Scientist: One lysine, on a loop of this Pseudomonas DUF7716 domain-containing protein, meets every VH CDR of our starting antibody Fv. Both partners are numbered sequentially along each chain.

Target: MLMSKINTKESTTIASVIEAVQSGSVNIDDLCVYAEEDVDDISLELICYLDEYPTVSGDIEVFSDFVVSNNLELVYYGQQFKDVVINVLSQKKSASLEEVLSALNYYLENDDFLEVN

Starting design: VH: EVQLLESGPELVRLGASVKVSCKASGYSFADDDMYWVKQSHGKSLEWIGYIVLEYNFISYNQKFKGKATLTVDKSSSTAFMHLNSLTSEDSAVYYCARSGSTEDNVIRIDYWGQGTSVTVSS VL: DIVMTQAAPSVPVTPGESVSISCRSSKSLRLGGGSSLLYWFLQRPGQSPQLLIYRVSNRYSGVPDRFSGSGSGTAFTLRISKVEAEDVGVYYCMQLYGVPYTFGGGTKLDVK

Folding the sequences together gives this model.
Amino acid sequence: MLMSKINTKESTTIASVIEAVQSGSVNIDDLCVYAEEDVDDISLELICYLDEYPTVSGDIEVFSDFVVSNNLELVYYGQQFKDVVINVLSQKKSASLEEVLSALNYYLENDDFLEVN
Amino acid sequence: EVQLLESGPELVRLGASVKVSCKASGYSFADDDMYWVKQSHGKSLEWIGYIVLEYNFISYNQKFKGKATLTVDKSSSTAFMHLNSLTSEDSAVYYCARSGSTEDNVIRIDYWGQGTSVTVSS
Amino acid sequence: DIVMTQAAPSVPVTPGESVSISCRSSKSLRLGGGSSLLYWFLQRPGQSPQLLIYRVSNRYSGVPDRFSGSGSGTAFTLRISKVEAEDVGVYYCMQLYGVPYTFGGGTKLDVK
Repeated sequence: MLMSKINTKESTTIASVIEAVQSGSVNIDDLCVYAEEDVDDISLELICYLDEYPTVSGDIEVFSDFVVSNNLELVYYGQQFKDVVINVLSQKKSASLEEVLSALNYYLENDDFLEVN
Repeated sequence: EVQLLESGPELVRLGASVKVSCKASGYSFADDDMYWVKQSHGKSLEWIGYIVLEYNFISYNQKFKGKATLTVDKSSSTAFMHLNSLTSEDSAVYYCARSGSTEDNVIRIDYWGQGTSVTVSS
Repeated sequence: DIVMTQAAPSVPVTPGESVSISCRSSKSLRLGGGSSLLYWFLQRPGQSPQLLIYRVSNRYSGVPDRFSGSGSGTAFTLRISKVEAEDVGVYYCMQLYGVPYTFGGGTKLDVK
């Protein structure tokens, strides 16, 4: 059995995060996905970290000490990540990691759900 | 023939718990999804949640988080829904329904159980 | 939550007539490719719901061709041509676009 155990503040990949969300081994609703680079598109191999949502002070997001001290960039809010995964599962019984990734990138660009075939 | 056979009617006291079962036959249970739906008297249908057996993924309607717990026993091809801390608002008919997608990956929600009546006595 | 609205709670009809049942969503159900995740169910008296139409217009196996579905985005219609006495019951639309999945309030077809 492949193990997709994901701890916050530890390096992982987008592929592992997708698998962990699908298996239920992580509840991503209360977390965000961070990476070392500001990217237009995510890839399955992108190194990333799960950490808490930023807090809001006035109109400004305040990130955790971990995010700030490691110069990480927010890539995905966990609620949105999960919403995309769920939408893919409501379209078809099973989807490949590549199909889920395509839907995640489509959402980032379009604020909308990709139709998967 | 596909069949979803639910457990029989329940008359339960306020504050008690109940566990509804849904036994599947006639299809590949472990490769499909199971939905649970509530129908209160004189009201529409409400989605409670589902379990995706392939991934062990469970999604709940936020309204039912803490109220309902969905589980499966793959060896007996049976899905379960546990309701806790019952109130009169939990009195309803509860349905299980499968996604119906095992042959062609298309979600249909095509077979439903006969419904389990739960009555919470005041 | 996406609110599904069936404006008509009941529609009287005489056998042999045609009828349309409307369903509207508070948010577009349309995916990027153009499909919409909208389903229709019939609940006959004393029975559990049964699938009629999936993904707007696809008739489930065994459903007579007098049932048809149409629409896109936020507005959907179930059409029943030449209504028969056995079509009596409550018709529900359901969206699978976003969690929580939600049903319309139902439209009772009152066959005279």

Colleague: That is the target's K93. VH also covers target Q22 and I86 on the helices, while VL reaches S90, Q91, F113 and E115. All structures and binding outcomes here are computed, with nothing measured.

Scientist: What's the binding outcome of S to G at position 35 in VL?

Colleague: No meaningful shift is predicted. This CDR-L1 serine hydrogen-bonds to target E115 through both backbone and side chain. Glycine keeps the backbone bond, and although VL G33 loses its own, VL R55 gains a salt bridge to E115. The hydroxyl seems dispensable.

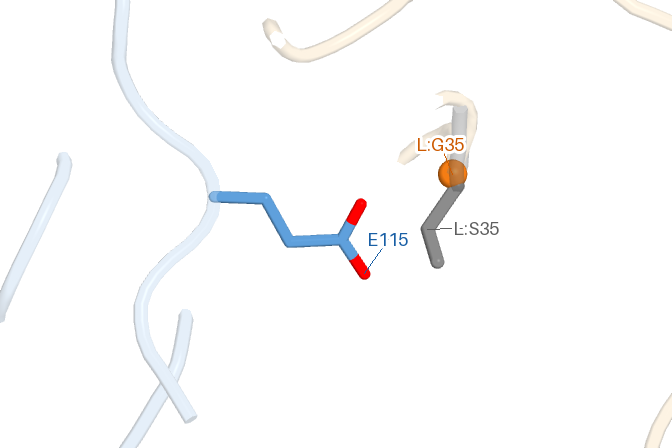
VL S to G at position 35 beside target E115, with the old side chain gray, the new orange and target residues blue. Only one of the repeated predictions is pictured each time, with dashes for its possible hydrogen bonds; the description keeps to bonds found in a majority of the models.

Scientist: With L to W at position 31 in VL, does the candidate hold the target more tightly?

Colleague: Seemingly not; its predicted grip loosens sharply. The CDR-L1 leucine rests against target Q91 and E115. Tryptophan yields no reliable placement, so crowding by its large ring is only a guess.

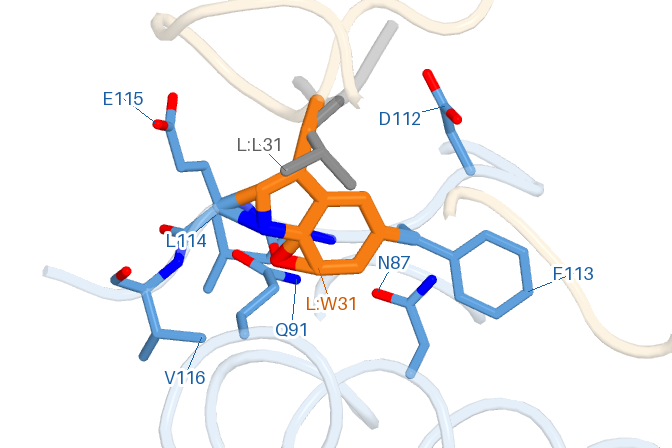
VL L to W at position 31, with target Q91, F113, E115 and their neighbors.

Scientist: Rank Y to D at position 55 in VH against the running best.

Colleague: The running best is predicted to bind more strongly. In CDR-H2, tyrosine lies against target Q22 and L89, whereas aspartate only grazes M3, Q22 and S23. A short, charged group probably cannot replace the ring's broad surface.

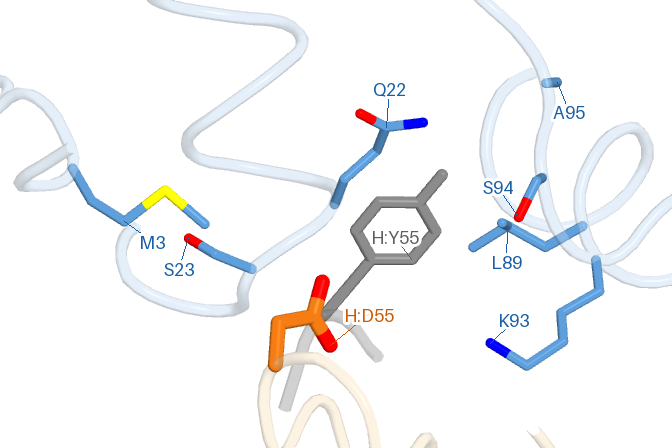
VH Y to D at position 55, with target M3, Q22, S23 and L89 among the residues drawn.

Scientist: Do V to L at position 106 in VH and G to K at position 98 in VL together make a better or worse binder?

Colleague: A better one, in the model, and it becomes the running best. Neither original residue has a lasting target contact. The CDR-H3 leucine just brushes target Q91, while the CDR-L3 lysine forms a salt bridge with target D83. VL R55 also pairs with E115. Complementary charge is a plausible reason, but the two changes cannot be credited separately.

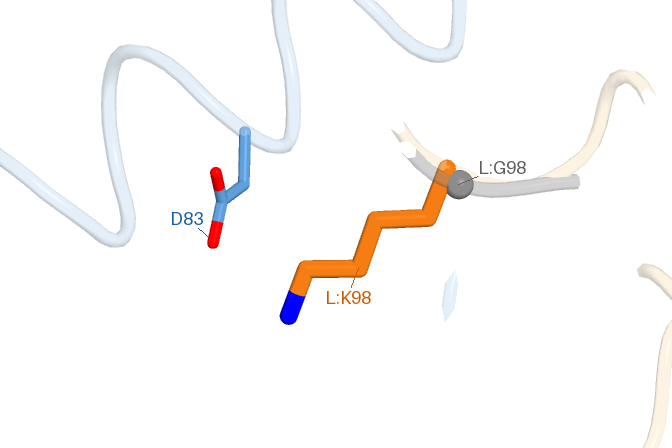
VL G to K at position 98, with target D83.

Scientist: Your verdict on L to W at position 96 in VL: help, hindrance or neither?

Colleague: A large hindrance, as computed. This CDR-L3 leucine hydrogen-bonds to target S90 through its backbone. Tryptophan loses that bond and hardly reaches S90, and VH N105 lets go of target K93. Leucine's shape may help seat the loop.

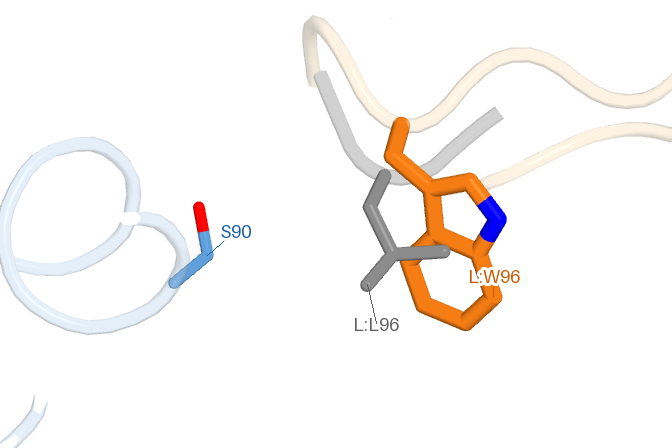
VL L to W at position 96, with target S90.

Scientist: What comes of Y to F at position 101 in VL?

Colleague: A predicted improvement, which we carry forward. The CDR-L3 tyrosine sits against target S90; without the hydroxyl, the ring packs on I86 instead. A wholly nonpolar ring likely suits that isoleucine. Elsewhere, VH D32 gains a salt bridge to target K93, and VH F57 regains a contact with K82.

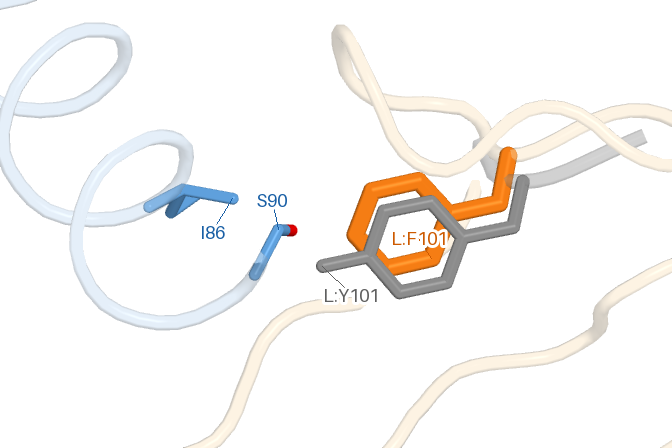
VL Y to F at position 101, with target I86 and S90.

Scientist: Does L to Q at position 96 in VL tighten the hold?

Colleague: Seemingly not; the modelled hold is far weaker. Glutamine also loses the backbone bond to target S90 and scarcely touches it. Since it is close to leucine in size, bulk alone is an unlikely explanation. Leucine's branched, nonpolar character may matter.

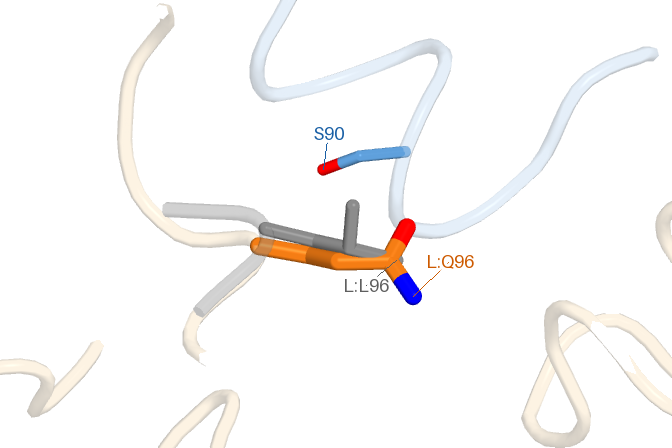
VL L to Q at position 96, with target S90.

Scientist: Which binds more strongly, the running best or the candidate with S to K at position 35 in VL?

Colleague: The running best, by a wide predicted margin. Lysine packs against target E115 and forms a salt bridge with it, but serine's hydrogen bonds go, including the backbone one that glycine keeps. I infer that a close backbone fit matters more here than an opposite charge.

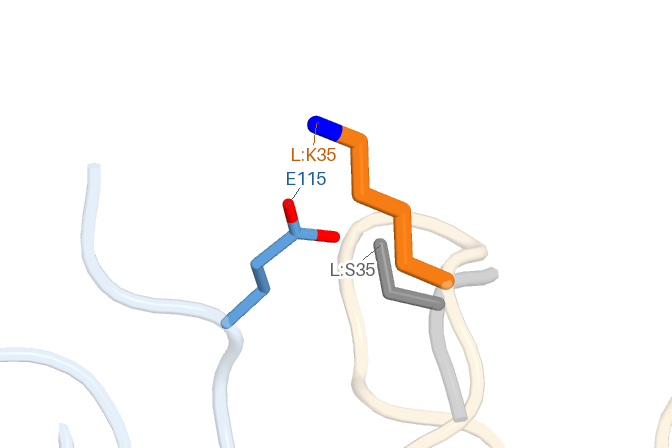
VL S to K at position 35, with target E115.

Scientist: Is the binder better or worse with F to W at position 57 in VH?

Colleague: Worse, by prediction. This CDR-H2 phenylalanine nestles against target V21, Q22, K82 and I86. Tryptophan keeps K82 and I86 but trades V21 and Q22 for G24 and L89, while VH I107 loses target K92 and K93. The larger ring may shift how VH sits.

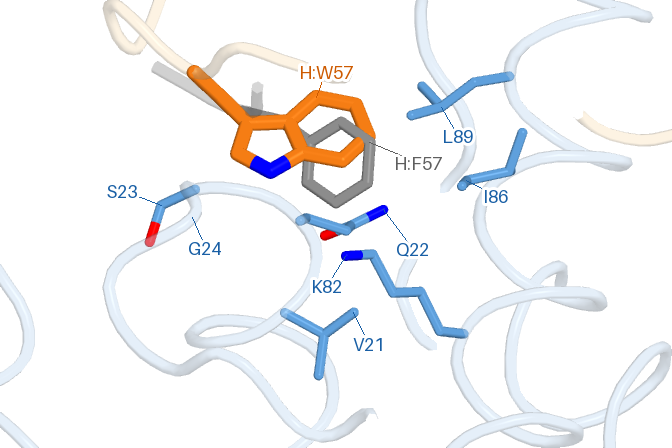
VH F to W at position 57, with target V21, Q22, G24, K82, I86 and L89 among the residues drawn.

Scientist: Do N to D at position 56 in VH and L to S at position 96 in VL help or hinder?

Colleague: Together they are expected to hinder greatly. In CDR-H2, asparagine and aspartate alike only skim the target around Q22 and S23. The VL serine keeps the backbone bond to target S90, though VL G33 loses its bond to E115. These contacts hardly explain the drop. Losing leucine fits the earlier pattern, but the aspartate could contribute too.

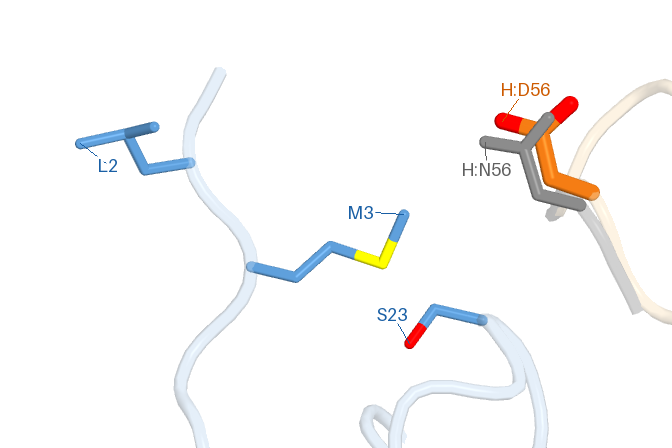
VH N to D at position 56, with target L2, M3 and S23.

Scientist: What's the outcome of F to V at position 57 in VH?

Colleague: A large reduction in predicted binding. Valine retains target Q22 but loses V21, K82 and I86. It is hydrophobic, yet apparently too short to span this patch. Taken with tryptophan, that suggests phenylalanine is about the size the site accepts.

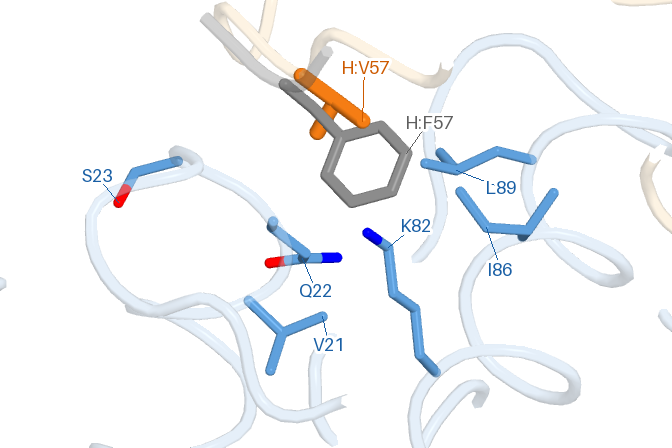
VH F to V at position 57, with target V21, Q22, K82, I86 and their neighbors.

Scientist: Does the candidate with S to T at position 28 in VH grip more tightly?

Colleague: Seemingly not; its computed grip stays similar. Neither residue at this CDR-H1 position keeps in touch with the target, so the added methyl presumably has little to act on.

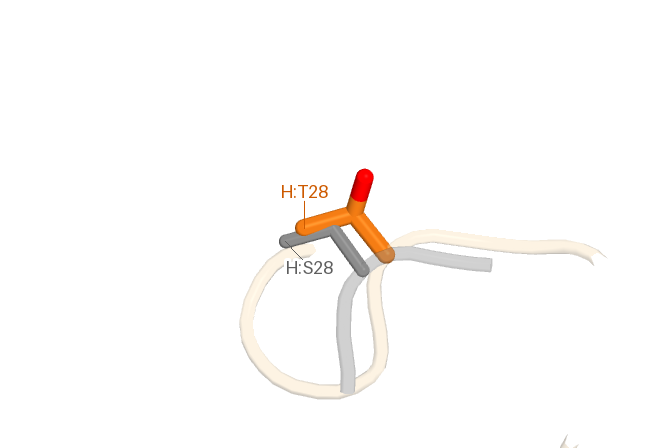
VH S to T at position 28, with no target residue near enough to draw.

Scientist: Rank S to N at position 99 in VH, plus S to T at position 35 in VL, against the running best.

Colleague: They look equivalent in the model, so the running best stays. In CDR-H3, either residue only brushes target K93. The VL threonine preserves serine's backbone and side-chain bonds to target E115, consistent with that position accepting small residues.

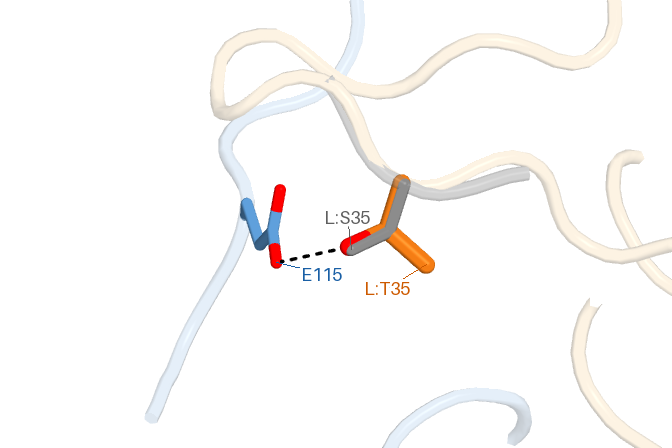
VL S to T at position 35, with target E115.

Scientist: Does R to A at position 108 in VH make a better or worse binder?

Colleague: A better one, as predicted, and it becomes the running best. Neither residue holds a steady target contact from this CDR-H3 position. VH I107 gains packing on target Q91, while VH N105 releases K93, so that release need not explain the earlier drops. Removing a long, positive side chain may let the loop settle beside the target's lysines, but the contacts leave the cause open.

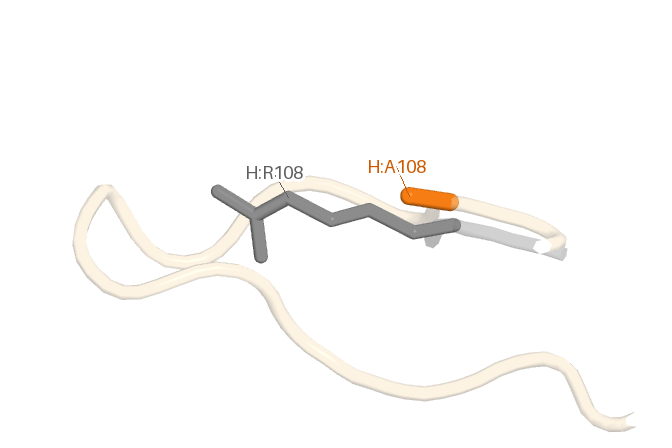
VH R to A at position 108, with no target residue near enough to draw.

Scientist: Which design is best overall?

Colleague: That last candidate, predicted to bind far better than the start, with a confidently modelled interface. It carries V to L at position 106 and R to A at position 108 in VH, plus G to K at position 98 and Y to F at position 101 in VL.

Final design: VH: EVQLLESGPELVRLGASVKVSCKASGYSFADDDMYWVKQSHGKSLEWIGYIVLEYNFISYNQKFKGKATLTVDKSSSTAFMHLNSLTSEDSAVYYCARSGSTEDNLIAIDYWGQGTSVTVSS VL: DIVMTQAAPSVPVTPGESVSISCRSSKSLRLGGGSSLLYWFLQRPGQSPQLLIYRVSNRYSGVPDRFSGSGSGTAFTLRISKVEAEDVGVYYCMQLYKVPFTFGGGTKLDVK

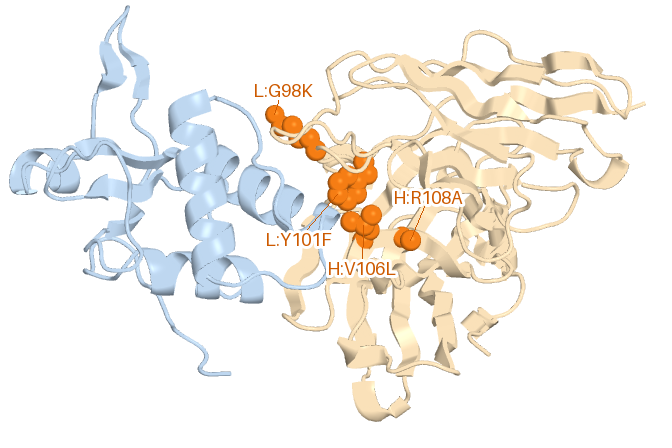
The final complex, target pale blue and binder pale orange, with side chains that differ from the start as orange spheres.

Scientist: So what does this target want from a binder?

Colleague: The predictions favor well-sized rings against its helices: VH Y55 on Q22, VH F57 across V21, Q22, K82 and I86, and VL F101 on I86. Target K93 is met by the backbone of VH D31 and the charge of VH D32, while VH I107 lies along S90 to K93, with alanine preferred to arginine next door.

In VL, they favor leucine at positions 31 and 96, and a small residue at 35, where the CDR-L1 backbone cradles target E115. VL R55 pairs with that glutamate, VL Y97 engages target N87, D112 and F113, and VL K98 meets target D83, though its benefit appears only alongside VH L106.

They argue against tryptophan at VL 31, VL 96 or VH 57, glutamine at VL 96, valine at VH 57 and aspartate at VH 55. They also disfavor lysine at VL 35, where a new salt bridge comes at the cost of a backbone hydrogen bond.